Minibinder against the chemotaxis phosphatase CheX: what each swap did

The target is the chemotaxis phosphatase CheX from Nocardioidaceae, and the sequence shown may be one domain of it.

Target sequence: MTTTDTHLPVTKDVRDLLVGLLGKDVTLSPIGPLAPGPATPASVALYTDDSLQLRAVIACDLGFSARAAAALALMPPSSADAALEEGALDETLRDNLYEVLNIAASLFNVDDAPHVKLYDLHPAGPPLPPDVRVRTLTLGRREDLAVEIAGYGTGRLSIVLC

Starting binder, 88 residues: MSKEELEYERLKEFLRVNKEMLREFKESVEKGDFDPSILLKQVEDSIKVIEKSGLKKYDKLLKEYKELAKEMREVVKKWRERQRKKRR

Co-folded model of the target and the binder:
């Protein structure tokens, strides 16, 4: 059943998903918002309902993008560090990040909430389309999290409902 | 961090970023098809949030948001005029 309100995951559920998926201890804490731009590269995942209406976005700074992607595949932390130095994700890291964000759709899919799926991923590096960027700046129902992935390092993650 | 502290930090950061995006849009207005009314809508929504709060600590921030909205309305108006001329 679809409702009018997309579910905003609680921080515990976000942590548990990442721990289970990455096989690493993960610490989350609230911080100021991730605001993607030329000086702050970020990946943005778009989640739509069955009518292709945009319901949520997840923004990941380059740190989270590279480190979660590397951790998923048990790649060395130095692979993530290289992406940070380059300012972009290579194809392997992009594919791995896509998998993380595809599975993260389950965070929204609770009883009495609209079912959503990952519609598209704009990887960190290339400029974001302005309309995608604006959606990451939406006030209201959002979580802004600092993420520490054991063995890999830190990143920033924002979950924003539309 | 409290909900109120998080909201204040969000409003501050989004003001900064909306100014940045408006500047970028103005520098490339002849080349883009991006409708700037999306920026204006977000700034207007933020003004509503601040006004609903009624908190005096937001007075300076509200003034800055209102000044930005005024500037964005002029940019939207000019963009719409250019779109009408392109159609003719």
């Amino acid at each position: 059943m679809t409702t009018t309100d997309t579910h905003l995951p609680v921080t515990k559920d976000v942590r548990d998903l990442l721990v289970g998926l990455l096989g690493k201890d993960v610490t989350l804490s609230p911080i100021g918002p991730l605001a993607p731009g030329p000086a702050t590269p970020a990946s943005v995942a778009l989640y739509t309902d069955d009518s292709l209406q945009l319901r949520a976005v997840i923004a990941c700074d380059l740190g989270f993008s590279a480190r979660a992607a590397a951790a998923l595949a048990l790649m060395p932390p130095s692979s993530a560090d290289a992406a940070l130095e380059e300012g972009a994700l290579d194809e392997t890291l992009r594919d791995n990040l896509y998998e993380v964000l595809n599975i993260a759709a389950s965070l929204f899919n609770v009883d009495d909430a609209p079912h959503v799926k990952l519609y598209d991923l704009h990887p960190a590096g290339p400029p974001l389309p302005p309309d995608v960027r604006v959606r990451t700046l939406t006030l209201g129902r959002r979580e802004d999290l600092a993420v520490e992935i054991a063995g890999y390092g830190t990143g920033r993650l924002s979950i924003v409902l539309c | 961090m409290s909900k109120e502290e998080l909201e204040y930090e969000r409003l501050k950061e989004f003001l900064r970023v909306n100014k940045e995006m408006l500047r970028e849009f103005k520098e490339s207005v002849e080349k883009g098809d991006f409708d700037p009314s999306i920026l204006l809508k977000q700034v207007e929504d933020s003004i509503k949030v601040i006004e609903k709060s009624g908190l005096k600590k937001y007075d300076k921030l509200l003034k800055e948001y209102k000044e930005l909205a005024k500037e964005m309305r002029e940019v939207v108006k000019k963009w719409r005029e250019r779109q009408r001329k392109k159609r003719r």

Every structure and every binding effect below came from a structure prediction model scoring the interface; nothing was measured at the bench.

The first variant carried a single swap, I to K at position 38, in the binder's second helix. The isoleucine had rested against the target's V134. Predicted affinity for the target after I to K at position 38: improved. In the model, K38 gave up V134 and formed a salt bridge with the target's D131, while the binder's F34 picked up contact with V134. A positive charge facing an acidic residue probably explains the gain. This variant became the reference.

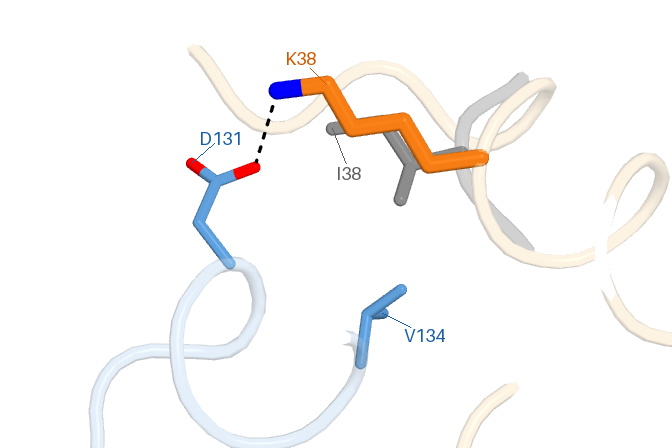
I to K at position 38 in close-up, old side chain gray and new one orange, with target residues D131 and V134 in blue. Throughout, dashed lines are the polar contacts of just the one model drawn; the text follows the consensus of the predictions, so the two can differ.

Next came four swaps together: N to L at 18, E to Y at 24, F to Y at 34 and V to N at 49. In the reference, N18 made slight contact with the target's L137, E24 had a salt bridge with R133, F34 lay against P130, D131 and V134, and V49 touched L139. The predicted outcome of the set was a large loss of binding to the target, so the reference stood. The model gave no trustworthy placement for the new side chains. Losing the charge at 24 and putting a polar asparagine beside L139 may both have hurt, but the swaps can't be separated.

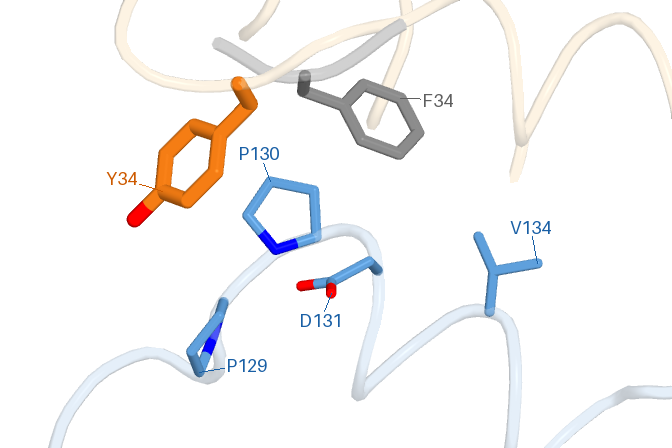
F to Y at position 34, with target residues P129, P130, D131 and V134.

The next variant took E to K at 9, L to Y at 11, E to D at 20 and K to L at 38. E9 had only grazed the target's G32 and P33, L11 sat on L139, E20 paired with R133, and K38 paired with D131. Together, the four swaps were predicted to decrease the binder's affinity for the target sharply, and none was kept. Y11 still met L139, but D20 and K9 held no lasting contact, and L38 touched D131 without a salt bridge. Two lost charge pairs are the likeliest reason; aspartate is one carbon shorter than glutamate.

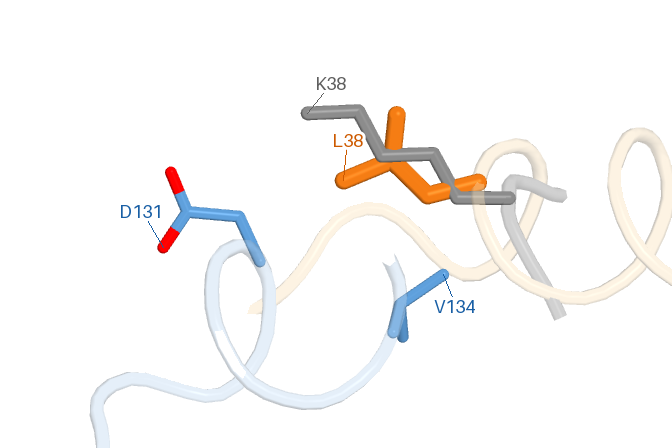
K to L at position 38, with target residues D131 and V134.

Then came E to L at 9 with M to L at 72. E9 still had its light touch on G32 and P33, and M72, in the third helix, had no lasting contact with the target. The pair was predicted to reduce affinity for the target, by a plain margin, and the reference was unchanged. L9 sat against G32, and the binder's E24 and F25 even gained contacts with P38 and P130. The contacts don't explain the drop.

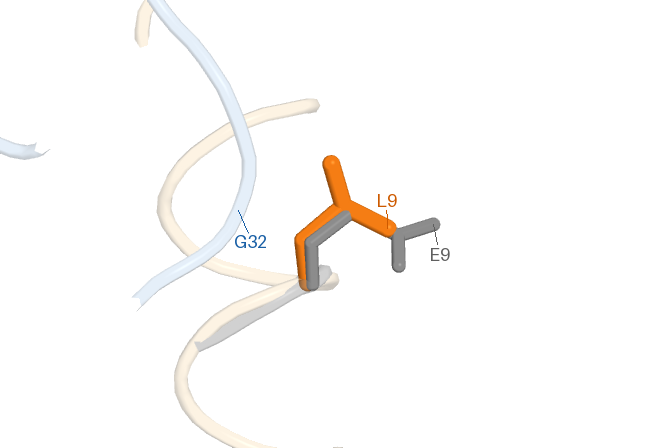
E to L at position 9, with target residue G32.

The following variant combined L to M at 6, R to A at 10, K to A at 38 and Q to M at 42. L6 covered the target's P30 and I31. R10 touched P33, L139 and R142 and had a salt bridge with D144, despite sitting near the like charge of R142. K38 paired with D131, and Q42 lay on V134. With these swaps introduced, binding to the target was predicted to weaken greatly, and they were dropped. The new side chains had no reliable placement, but alanine can't replace the charge lost at 10 or 38, which is a reasonable suspect.

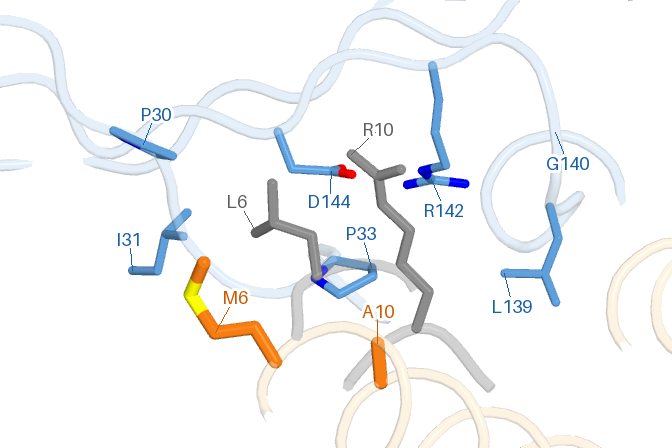
R to A at position 10 and L to M at position 6, with target residues P30, I31, P33, L139, G140, R142 and D144.

Another set of four was E to Q at 9, R to Y at 10, F to H at 34 and Q to F at 42, touching the same target residues already described for those positions. Predicted affinity for the target after these swaps: much reduced. The reference stayed. No dependable contacts came out of the model, though tyrosine at 10 has no positive charge to offer D144, and histidine at 34 is more polar than phenylalanine beside P130 and V134.

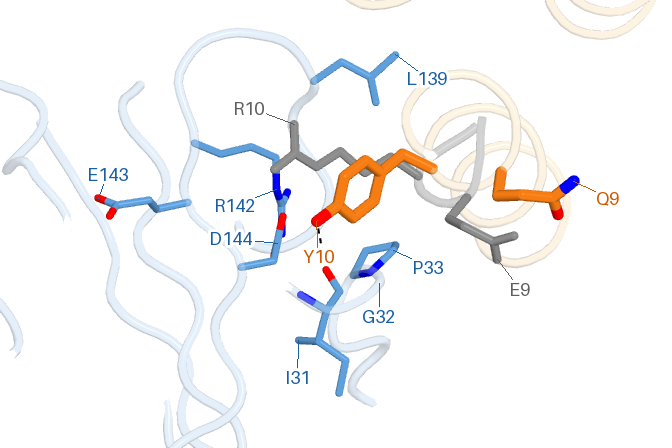
R to Y at position 10 and E to Q at position 9, with target residues I31, G32, P33, L139, R142, E143 and D144.

A single swap followed, E to Q at position 7 in the first helix, where the glutamate had no lasting contact with the target. The predicted outcome of E to Q at position 7 was no real change in binding to the target, and it was not carried forward. Q7 merely brushed L139. A residue that does little at the interface can probably trade a charge for an amide at little cost.

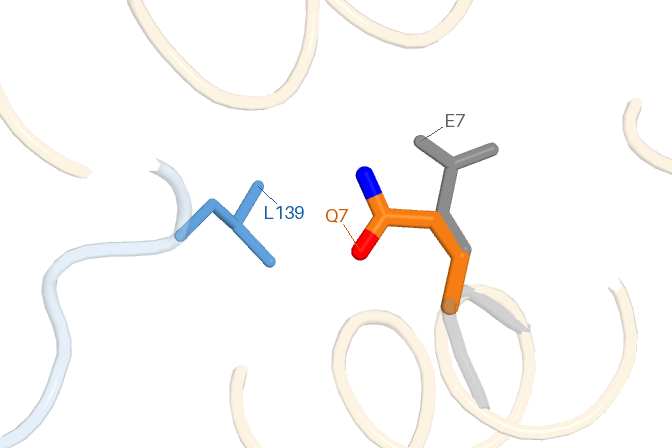
E to Q at position 7, with target residue L139.

Next, four first-helix positions changed at once: E to V at 13, F to Y at 14, V to Y at 17 and M to Q at 21. E13 touched the target's P33 and A35; F14 lay across P33, L137, L139 and R142; V17 sat on L137; M21 met P130, R133 and V134. Within the binder, this set was predicted to decrease affinity for the target by a wide margin, so the reference held. The model placed none of the new side chains reliably. Extra bulk at 17 and added polarity at 14 and 21 may have disturbed a largely greasy patch.

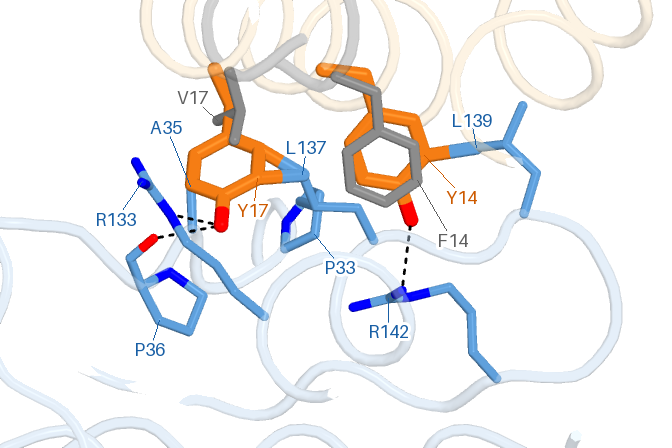
F to Y at position 14 and V to Y at position 17, with target residues P33, A35, P36, R133, L137, L139 and R142.

Then F to E at 34 was paired with K to E at 38. F34 was on P130, D131 and V134, and K38 had its salt bridge with D131. The double substitution was predicted to reduce affinity for the target severely, and was discarded. No new contacts could be trusted, but both swaps put negative charge near the acidic D131, which should repel it.

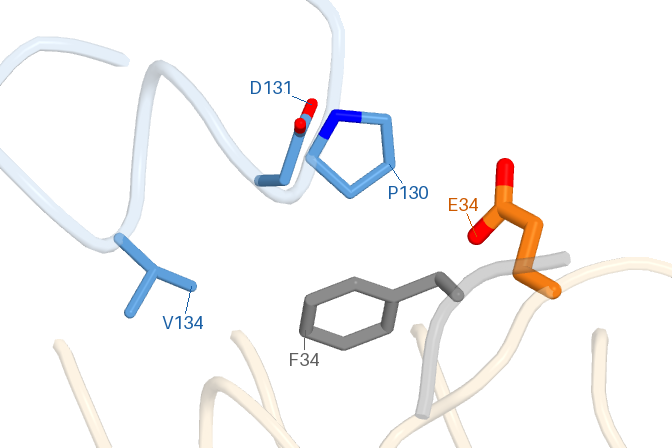
F to E at position 34, with target residues P130, D131 and V134.

The next variant joined L to I at 11 with G to S at 32. L11 rested on the target's L139, and G32 of the binder, in the loop after the first helix, had no lasting target contact. With both introduced, binding to the target was predicted to improve, and both were carried into a new reference. I11 kept L139 and S32 still touched nothing, while F14 gained A35, S46 gained L139 and V49 gained G140; E13 lost A35. Isoleucine's different shape may have let its neighbors settle better, but the serine's share is unknown.

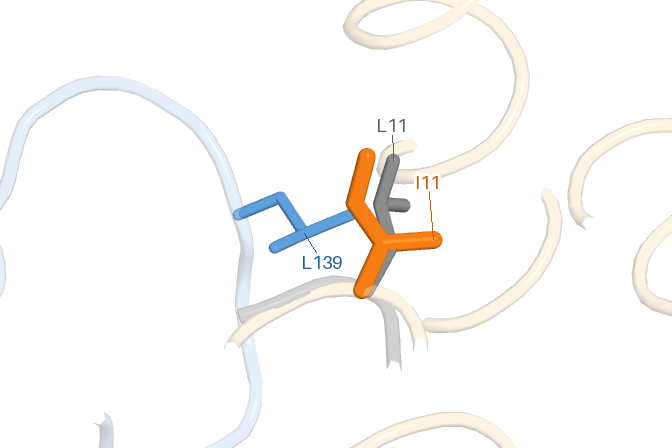
L to I at position 11, with target residue L139.

On that new reference came E to L at 13, N to L at 18, L to K at 39 and S to T at 46. E13 now touched only P33, N18 grazed L137, L39 grazed V134, and S46 touched L139 while its side chain hydrogen-bonded to that residue's backbone. Predicted affinity for the target after these four swaps: far lower. They were dropped. The new contacts were unreliable, though a charged lysine at 39 is a poor match for greasy V134.

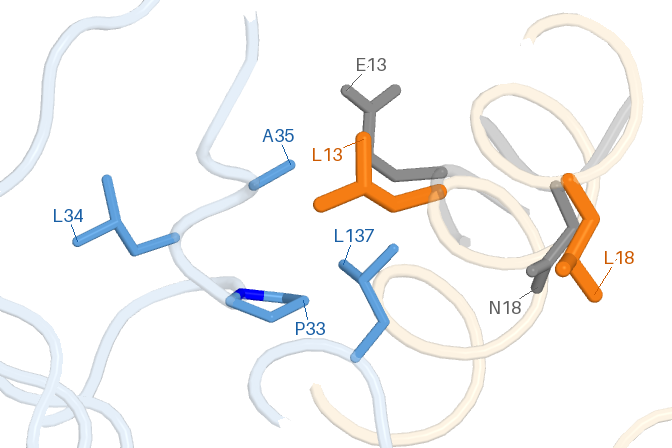
E to L at position 13 and N to L at position 18, with target residues P33, L34, A35 and L137.

Next were I back to L at 11, F to M at 14, F to W at 34 and L to V at 39. I11 sat on L139, F14 on P33, A35, L137, L139 and R142, F34 on P130, D131 and V134, and L39 only lightly on V134. The predicted outcome was a heavy loss of binding to the target, leaving the reference in place. No placement was dependable. Methionine gives up the aromatic ring at 14, and tryptophan may be too large at 34.

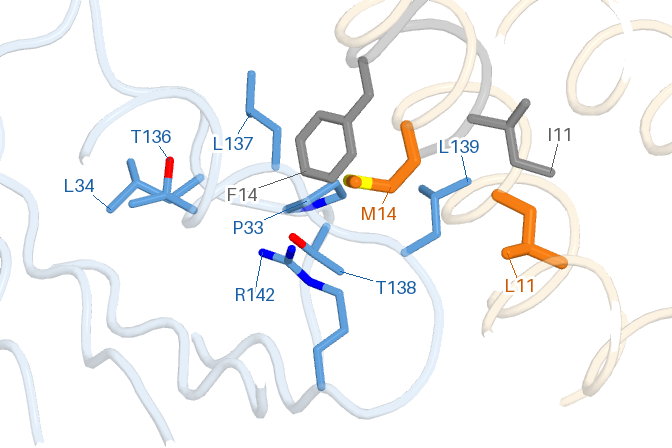
F to M at position 14 and I to L at position 11, with target residues P33, L34, T136, L137, T138, L139 and R142.

Another variant took L to Y at 6, R to K at 10, S to L at 46 and I to V at 50. L6 covered P30 and I31, R10 had its salt bridge with D144, S46 had its hydrogen bond at L139, and I50 touched L139. Together these were predicted to decrease the binder's affinity for the target strongly, and were rejected. Y6 left P30 and I31 for a hydrogen bond with D144, K10 kept only P33, L46 kept L139 without the hydrogen bond, and V50 lost its contact. The missing salt bridge at 10 probably contributed, even though lysine is also positive.

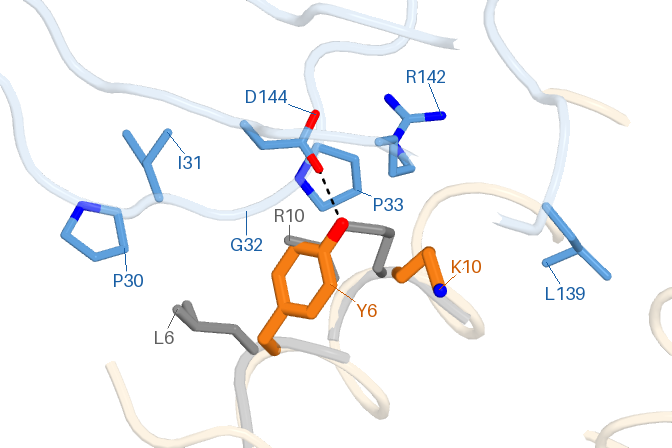
R to K at position 10 and L to Y at position 6, with target residues P30, I31, G32, P33, L139, R142 and D144.

Then came E to D at 7, E to I at 9, E to A at 13 and M to K at 21. E7 and E9 were glancing contacts on L139 and P33, E13 sat on P33, and M21 on P130, R133 and V134. This combination was predicted to reduce affinity for the target drastically, and the reference survived. The model settled on no clear contacts; a lysine at 21 would put positive charge beside the target's R133, a likely source of repulsion.

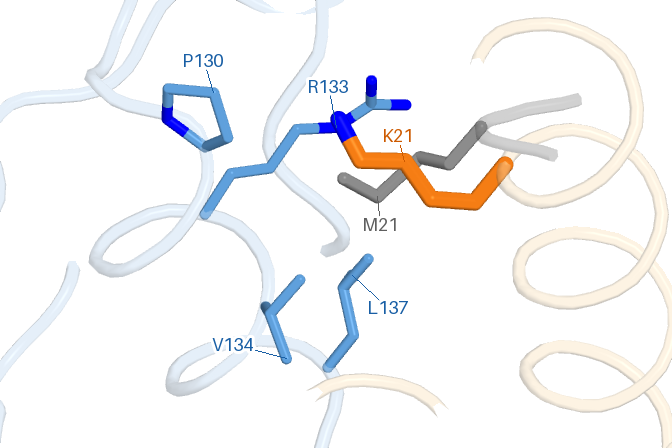
M to K at position 21, with target residues P130, R133, V134 and L137.

The next set was K to E at 3, E to T at 9, Q to V at 42 and S to H at 46. K3 had no lasting target contact, E9 grazed P33, Q42 lay on V134 and L137, and S46 had its contact and hydrogen bond at L139. With these in place, binding to the target was predicted to improve, and all four were kept. V42 held the same two residues, and H46 reached both L137 and L139, its side chain hydrogen-bonding to the backbone of L137. Valine's greasy surface and histidine's greater reach are plausible reasons, though the four were never split.

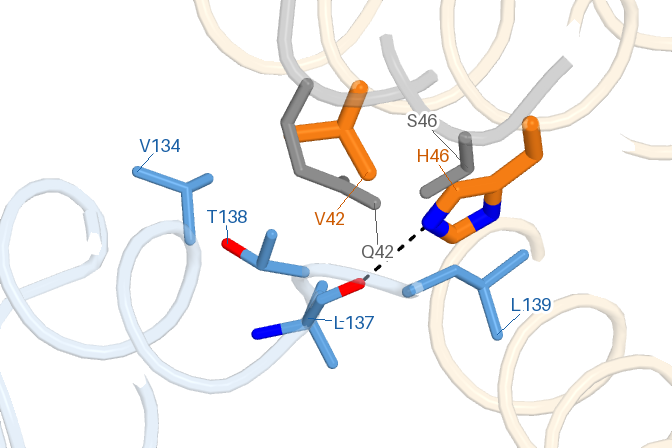
Q to V at position 42 and S to H at position 46, with target residues V134, L137, T138 and L139.

That variant was the best of the run, predicted to bind far better than the starting binder. It carries K3E, E9T, L11I, G32S, I38K, Q42V and S46H.

Final binder: MSEEELEYTRIKEFLRVNKEMLREFKESVEKSDFDPSKLLKVVEDHIKVIEKSGLKKYDKLLKEYKELAKEMREVVKKWRERQRKKRR

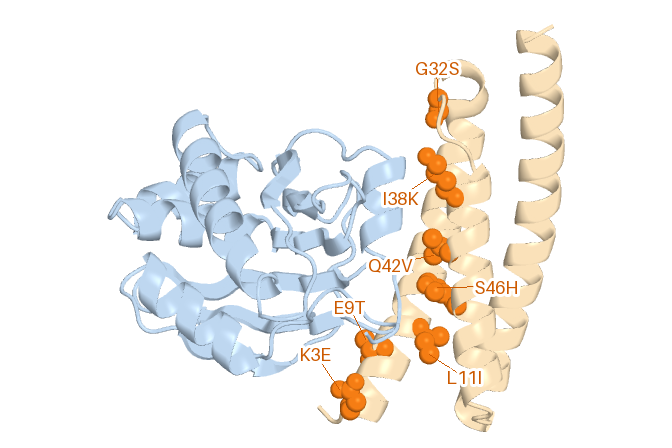
The whole final complex, target pale blue and binder pale orange, with side chains that differ from the start as orange spheres.

So what does this target want? The predictions favor a greasy first-helix face, with L6 on P30 and I31, I11 on L139, F14 and V17 around L137, and M21 by P130 and V134. Around it they favor matched charges: R10 for D144, E20 and E24 for R133, and K38 for D131. Only the lysine at 38 was tested alone against what it replaced. F34 should stay phenylalanine on present evidence, since Y, H, E and W all appeared in variants that fell badly, though always with other swaps. On the second helix, V42 and H46 look good as part of a set, and V49 adds a greasy contact with L139. Avoid negative charge near D131, positive charge near R133, and losing the arginine at 10, where A, Y and K all came in failing sets. Position 7 tolerated glutamine, so it matters little to the prediction. Above all, changing several contact residues at once usually cost a great deal and hid which swap was to blame.